Editing an antibody against rice IAA10

The target is the PB1 domain of IAA10, an auxin-responsive protein from rice (Oryza sativa subsp. indica).

Target sequence: AGWVKVNMDGEVIGRKVDLNAHRSYKTLALALELMFTKPSIGLCASHNTNSLKLLDNSAEYQLTYEDRDGDWMLVGDVPWEMFVSSVKRLRIMRTSD

The starting binder is an antibody Fv: VH: QVQLQESGPGLVKPSETLSLTCTVSGFSMRGYTWHWVRQAPGKGLEWLGVINSSGSTYYNTPFTSRLTISVDTSKNQFSLKLSSVTAADTAVYYCARIFERPFDHWGQGTLVTVSS VL: EIVLTQSPDFQSVTPKEKVTITCRASQSVDSFLHWYQQKPDQSPKLLIKHASTLHSGIPSRFSGSGSGTDFTLTINSLEAEDAATYYCQQSDSSPYTFGQGTKLEIK

A model of the two together, with the target as the first chain:
Amino acid sequence: AGWVKVNMDGEVIGRKVDLNAHRSYKTLALALELMFTKPSIGLCASHNTNSLKLLDNSAEYQLTYEDRDGDWMLVGDVPWEMFVSSVKRLRIMRTSD
Amino acid sequence: QVQLQESGPGLVKPSETLSLTCTVSGFSMRGYTWHWVRQAPGKGLEWLGVINSSGSTYYNTPFTSRLTISVDTSKNQFSLKLSSVTAADTAVYYCARIFERPFDHWGQGTLVTVSS
Amino acid sequence: EIVLTQSPDFQSVTPKEKVTITCRASQSVDSFLHWYQQKPDQSPKLLIKHASTLHSGIPSRFSGSGSGTDFTLTINSLEAEDAATYYCQQSDSSPYTFGQGTKLEIK
Repeated sequence: AGWVKVNMDGEVIGRKVDLNAHRSYKTLALALELMFTKPSIGLCASHNTNSLKLLDNSAEYQLTYEDRDGDWMLVGDVPWEMFVSSVKRLRIMRTSD
Repeated sequence: QVQLQESGPGLVKPSETLSLTCTVSGFSMRGYTWHWVRQAPGKGLEWLGVINSSGSTYYNTPFTSRLTISVDTSKNQFSLKLSSVTAADTAVYYCARIFERPFDHWGQGTLVTVSS
Repeated sequence: EIVLTQSPDFQSVTPKEKVTITCRASQSVDSFLHWYQQKPDQSPKLLIKHASTLHSGIPSRFSGSGSGTDFTLTINSLEAEDAATYYCQQSDSSPYTFGQGTKLEIK
């Protein structure tokens, strides 16, 4: 897979991410966290440090994906290579959903 | 509650194929990943590979030429075949589920001995 | 491949004492380090997930700490039923790997 759509619960506008630009769940998660974090206002850096933590399953949000059979899976439970070959789209989902 | 149970022959001759089945009960296989892990007598644990409910697999490197994992979701089962076995493949074989990163459920394990 | 090295390999401990087992990863696994208990002739049982989160149903005398490369499993006030072999395991990257194990005996 190359570019895939990403939607975040509570946000109207989705994004796209190039999975081929990443080699690990960590770099993907950091990119998505930045992509969906609101811009800093006022003193820079102090506001932005409250970004999403998508690989922490106890956090407010978790990263999920739809596989080619339509099943929703947690990101991180399979090897990266298996994930890239099977992902159809991504969802940043509220943990209680 | 989720239960996993391994089944298959406990004795396999060298050069033949080791074949095991894991039966999953109390839960659907969709949404999770299903793994085989083994433990040679007196040794540590070794991850063999993974399958998801759509049949996609990933195998640990030493096993890529000999290992096949398959799934039959209509029977809530997944299986392991390891070809060309030797005495080094003697181990307790576990099926297991990963959820949220760790192996959160394990089968009871079944000893497979490779011997003439 | 990420190598996990546990210390010690073996420890004989008196009931009610505190036990500390360490796990060192050959490269960072962030917090994706988990601990299992295995009693003789039984399957592994998940104790601690994500370095420090106690798994459901596990007694509070078990705790975990660490991140990156250095992790610790602690058993506060050891009980006789805690005699087992303990394994750490990383799920940061494939292949998933386990430490060599720490066998814990009760004096």

The site on the target runs from an acidic patch (D67, D69, D71) through the strand residues M73 and L74 and the loop from G76 to P79, then into a helix carrying E81 and M82. K26, L55 and N57 also take part.

Binder residues are marked HC (heavy chain) or LC (light chain), and unmarked residues are the target's. Numbering is sequential along each chain. All structures and outcomes here are computed, not measured. Each step edits the incumbent, the best design so far.

1. What does HC T57S, at a CDR-H2 residue that only grazes M82, do to predicted binding? Nothing notable, so the incumbent stays. Serine grazes M82 too, suggesting that threonine's extra methyl group contributes little.

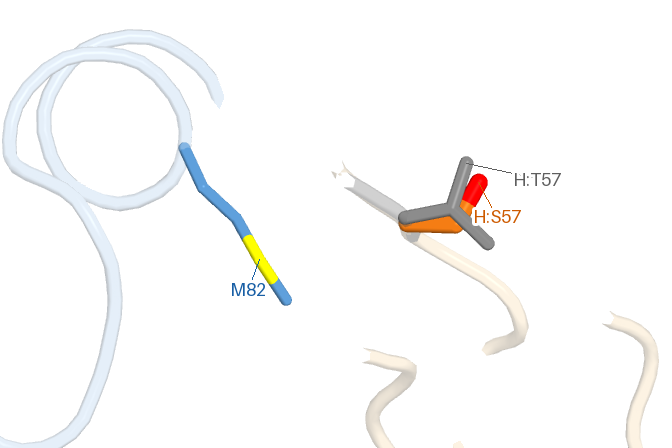
HC T57S beside target M82, with the old side chain gray, the new one orange and target residues blue. In every panel, a dashed line is a polar contact in that particular model; the text follows the consensus of the predictions, so the two can differ.

2. HC T57 skims M82, while LC Y96 in CDR-L3 rests against P79. Is HC T57W + LC Y96V good or bad for binding? Bad, by prediction, and the pair is dropped. Tryptophan still hardly reaches M82, and valine has no lasting contact with the target. Hydrogen bonds from HC T33 and HC R101 to the backbone of D77 and G76 also go. Uncovering P79 is a plausible cause, though neither edit is tested alone.

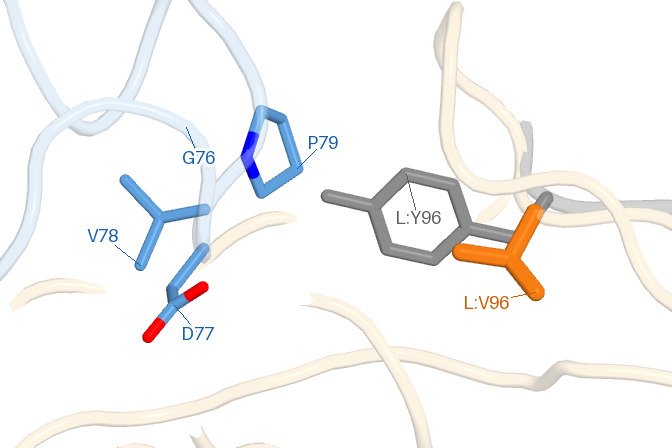
LC Y96V beside target G76, D77, V78 and P79.

3. HC T33 in CDR-H1 hydrogen-bonds to the D77 backbone and touches V78. Which binds more strongly, HC T33P or the incumbent? The variant is predicted to be stronger and becomes the incumbent. Proline gives up the hydrogen bond but fits against M73, D77 and V78. Its compact, rigid ring may suit this partly nonpolar surface.

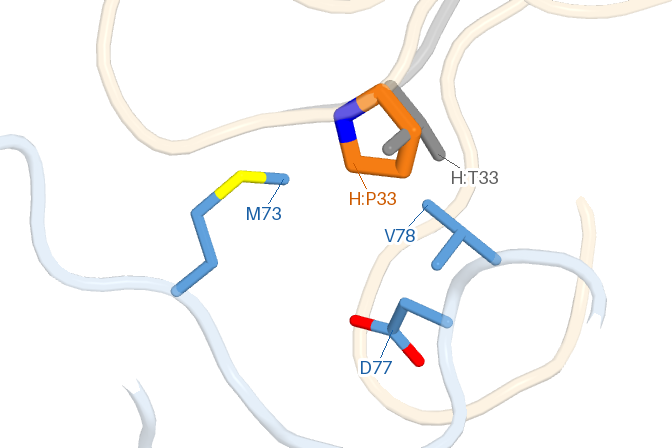
HC T33P beside target M73, D77 and V78.

4. HC S53 in CDR-H2 hydrogen-bonds to D71, and LC D30 in CDR-L1 forms a salt bridge with K26. What does HC S53E + LC D30Y do to the complex? It greatly weakens predicted binding and is discarded. Glutamate brings a negative charge close to D67, D69 and D71. Tyrosine hydrogen-bonds to K26 and touches L55, but cannot form the salt bridge. Repulsion and the lost charge pair could both contribute.

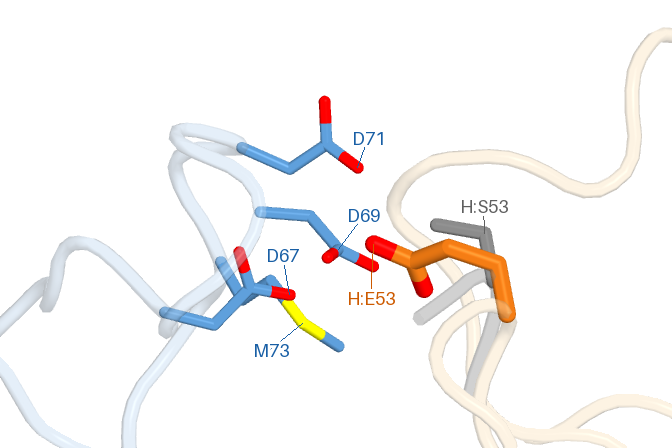
HC S53E beside target D67, D69, D71 and M73.

5. HC N52 in CDR-H2 lies against M73 and M82, and HC I98 in CDR-H3 against D77. Is HC N52V + HC I98K good or bad for predicted binding? Neither, so the incumbent holds. Valine keeps only M82, lysine scarcely meets D77, and HC S53 loses its hydrogen bond to D71. Placing a positive charge near an aspartate does not guarantee a salt bridge.

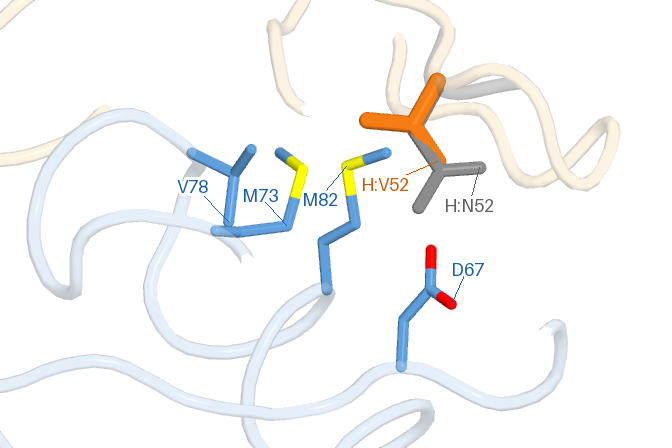
HC N52V beside target D67, M73, V78 and M82.

6. HC Y58 in CDR-H2 covers P79, E81 and M82. How does HC Y58F rank against the incumbent? Their predicted binding looks equivalent, and tyrosine stays. Phenylalanine covers the same residues, so the hydroxyl seems dispensable.

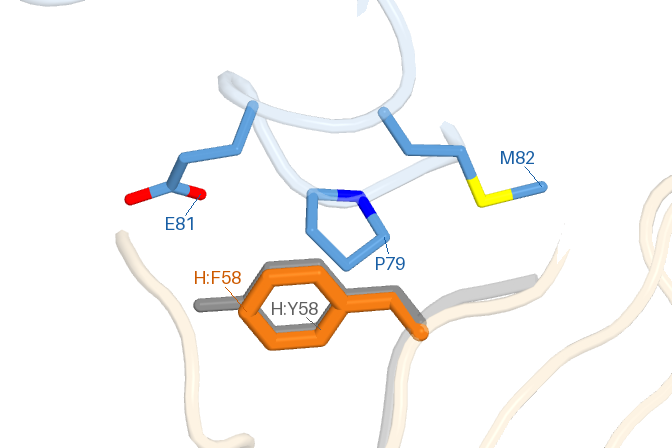
HC Y58F beside target P79, E81 and M82.

7. HC G31 in CDR-H1 brushes D71, W72 and M73. HC R101 in CDR-H3 hydrogen-bonds to the G76 backbone and, through its own backbone, to D77. What does HC G31F + HC R101Y do to predicted binding? It weakens it, and neither edit is kept. Phenylalanine meets D71, while tyrosine touches L55, N57 and G76 and trades the G76 hydrogen bond for one to the L55 backbone. Meanwhile, CDR-H2 loses contacts with D69, D71 and M82. The added bulk may displace that loop, or the arginine may be missed.

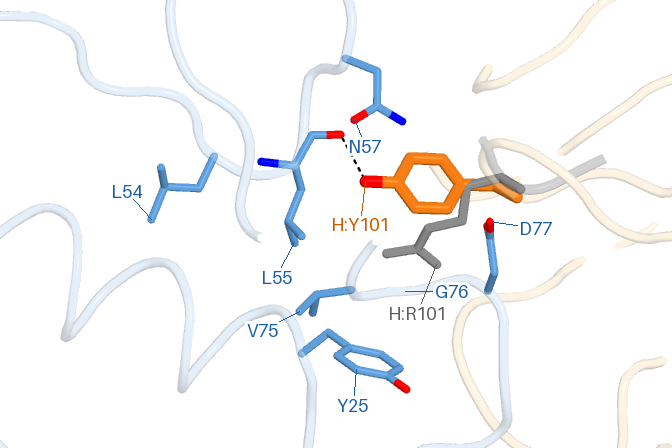
HC R101Y beside target L55, N57, G76 and D77.

8. HC F99 in CDR-H3 leans on L74. Is HC F99K good or bad for binding? Neither, as modeled, and the incumbent remains. Lysine leaves L74 and only brushes D77, while LC H50 picks up contact with N57. The aromatic contact with L74 appears not to be essential.

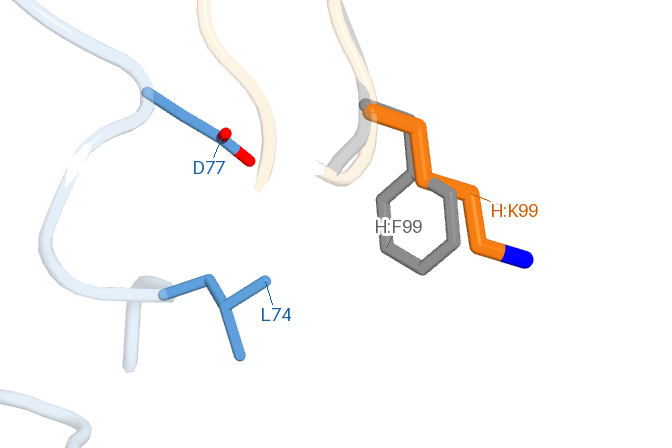
HC F99K beside target L74 and D77.

9. HC T57 sits at the fringe of M82, and HC Y58 spans P79, E81 and M82. Which binds more strongly, HC T57I + HC Y58H or the incumbent? The prediction favors neither, so nothing is carried forward. Isoleucine stays peripheral and histidine keeps tyrosine's partners, suggesting that a smaller, more polar ring can serve here.

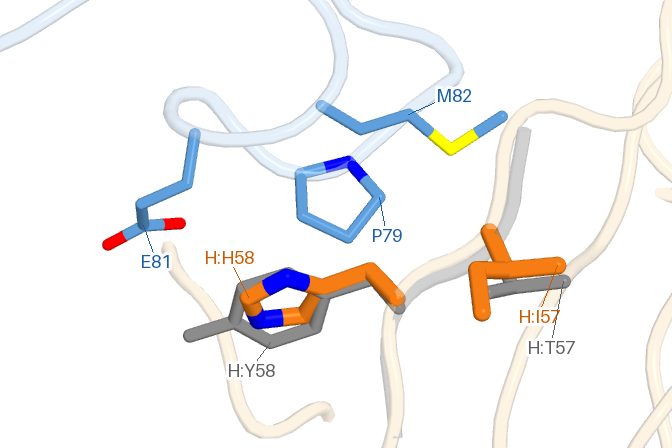
HC T57I + HC Y58H beside target P79, E81 and M82.

10. HC S53 hydrogen-bonds to D71, while HC E100 in CDR-H3 touches N57 and bonds to D77 through its own backbone. What does HC S53A + HC E100Q do to the complex? It slightly strengthens predicted binding, and both edits join the incumbent. Alanine gives up the D71 bond. Glutamine keeps the D77 bond, hydrogen-bonds to N57 and reaches L74. Shedding a negative charge near an acidic site may help, but neither edit can take sole credit.

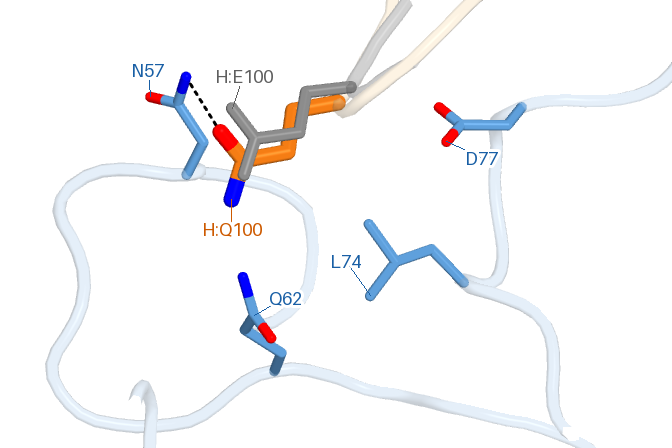
HC E100Q beside target N57, Q62, L74 and D77.

11. HC P33 nestles against M73, D77 and V78, and LC H50 in CDR-L2 against N57. Is HC P33I + LC H50S good or bad for predicted binding? Very bad, and the incumbent stands. Isoleucine keeps M73 and V78 but loses D77. Serine hardly reaches N57, HC Q100 stops packing against it, and HC F99 slips off L74. A poorer fit at D77, a looser hold on N57, or both may be responsible.

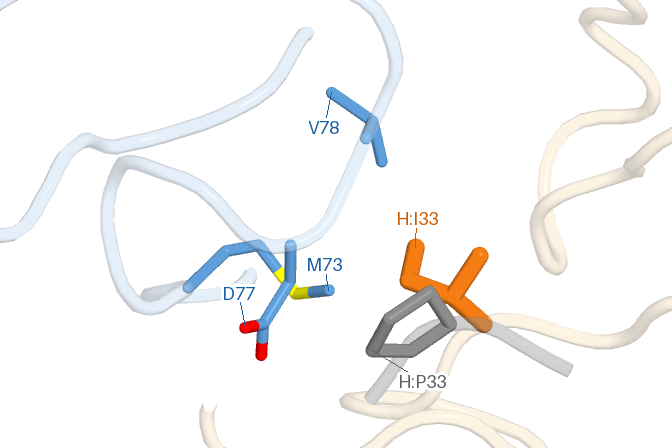
HC P33I beside target M73, D77 and V78.

12. HC Y58L removes the ring lying across P79, E81 and M82. Does the variant or the incumbent bind more strongly? They are predicted to be about equal, so tyrosine stays. Leucine touches only P79, and contacts with M73, L74 and L55 fade elsewhere. The contacts do not explain why this costs so little.

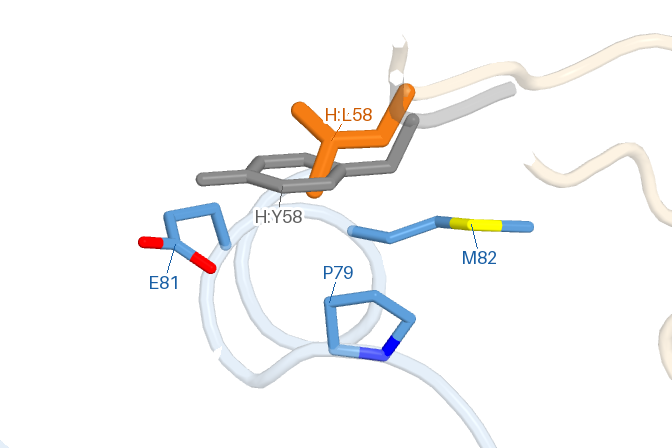
HC Y58L beside target P79, E81 and M82.

13. HC N52 still contacts M73 and M82. What does HC N52V do on its own? It slightly strengthens predicted binding and is adopted. Valine holds M82 and loses M73, so the benefit may come from placing a nonpolar side chain beside methionine. In step 5, HC I98K or the different background may have masked this small effect.

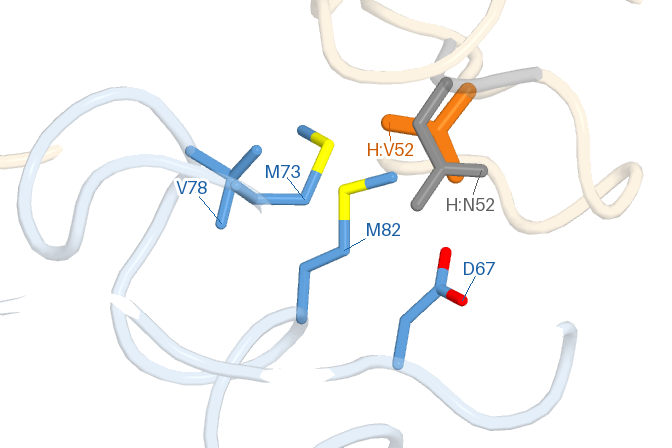
HC N52V beside target D67, M73, V78 and M82.

14. HC P33 now touches D77 and V78, while HC Q100 touches N57 and L74 and bonds to D77. Is restoring the starting residues with HC P33T + HC Q100E good or bad for binding? Neither, by prediction, and the incumbent is retained. Threonine regains its bond to the D77 backbone. Glutamate keeps glutamine's contacts and adds hydrogen bonds to Q62 and, through its backbone, N57. These bonds may offset what is lost, so any advantage of proline or glutamine seems to depend on context.

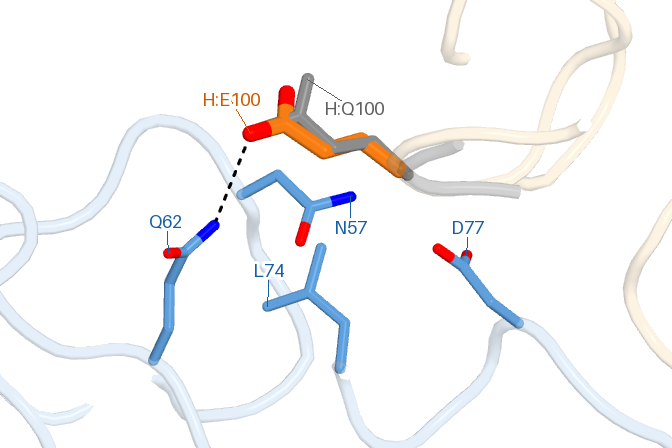
HC Q100E beside target N57, Q62, L74 and D77.

15. HC I98 rests against D77. How does HC I98M rank against the incumbent? Their computed binding is about level, and isoleucine stays. Methionine also lies against D77, suggesting that either nonpolar shape fits.

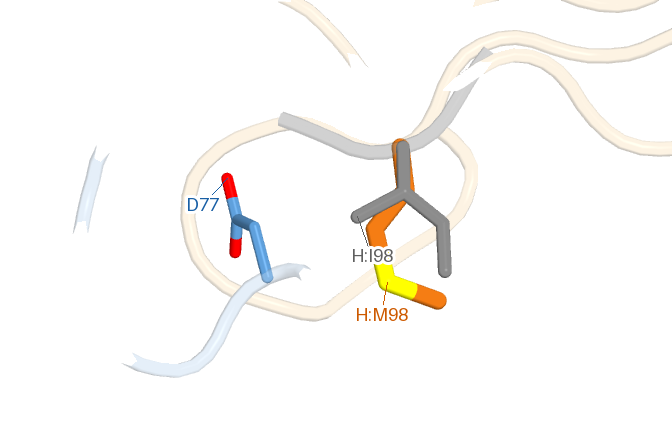
HC I98M beside target D77.

The best design carries HC T33P + HC N52V + HC S53A + HC E100Q. It is predicted to bind far better than the starting antibody, and its interface is modeled with confidence.

Final sequence: VH: QVQLQESGPGLVKPSETLSLTCTVSGFSMRGYPWHWVRQAPGKGLEWLGVIVASGSTYYNTPFTSRLTISVDTSKNQFSLKLSSVTAADTAVYYCARIFQRPFDHWGQGTLVTVSS VL: EIVLTQSPDFQSVTPKEKVTITCRASQSVDSFLHWYQQKPDQSPKLLIKHASTLHSGIPSRFSGSGSGTDFTLTINSLEAEDAATYYCQQSDSSPYTFGQGTKLEIK

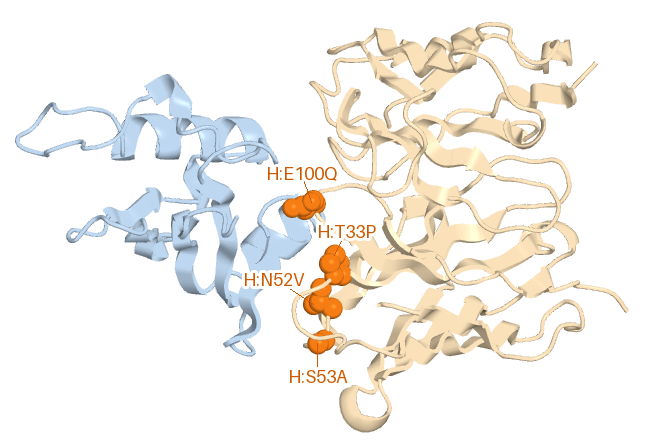
The whole final complex, with the target pale blue, the binder pale orange and the side chains that differ from the start as orange spheres.

What does this target want from a binder? The predictions favor a close fit around the loop from G76 to P79. That means a compact residue at HC 33 (proline, or threonine in some settings), backbone hydrogen bonds from HC 100 and HC 101 to D77, and probably arginine at HC 101 and an aromatic ring at LC 96. They lean toward valine at HC 52 beside M82, and toward a small, neutral HC 53 together with glutamine at HC 100.

Around that core, the best model keeps salt bridges from HC R30 to D69 and D71 and from LC D30 to K26, with LC H50 hydrogen-bonding to N57. HC 57, HC 58, HC 98 and HC 99 tolerate substitution, though none of those tried brings a gain.

The warnings all come from paired edits, so individual blame is uncertain. The predictions most strongly disfavor adding negative charge beside the acidic patch while breaking the K26 salt bridge, and enlarging HC 33 while trimming LC H50. They also disfavor the pairs that shrink LC Y96 or put aromatic rings at HC 31 and HC 101.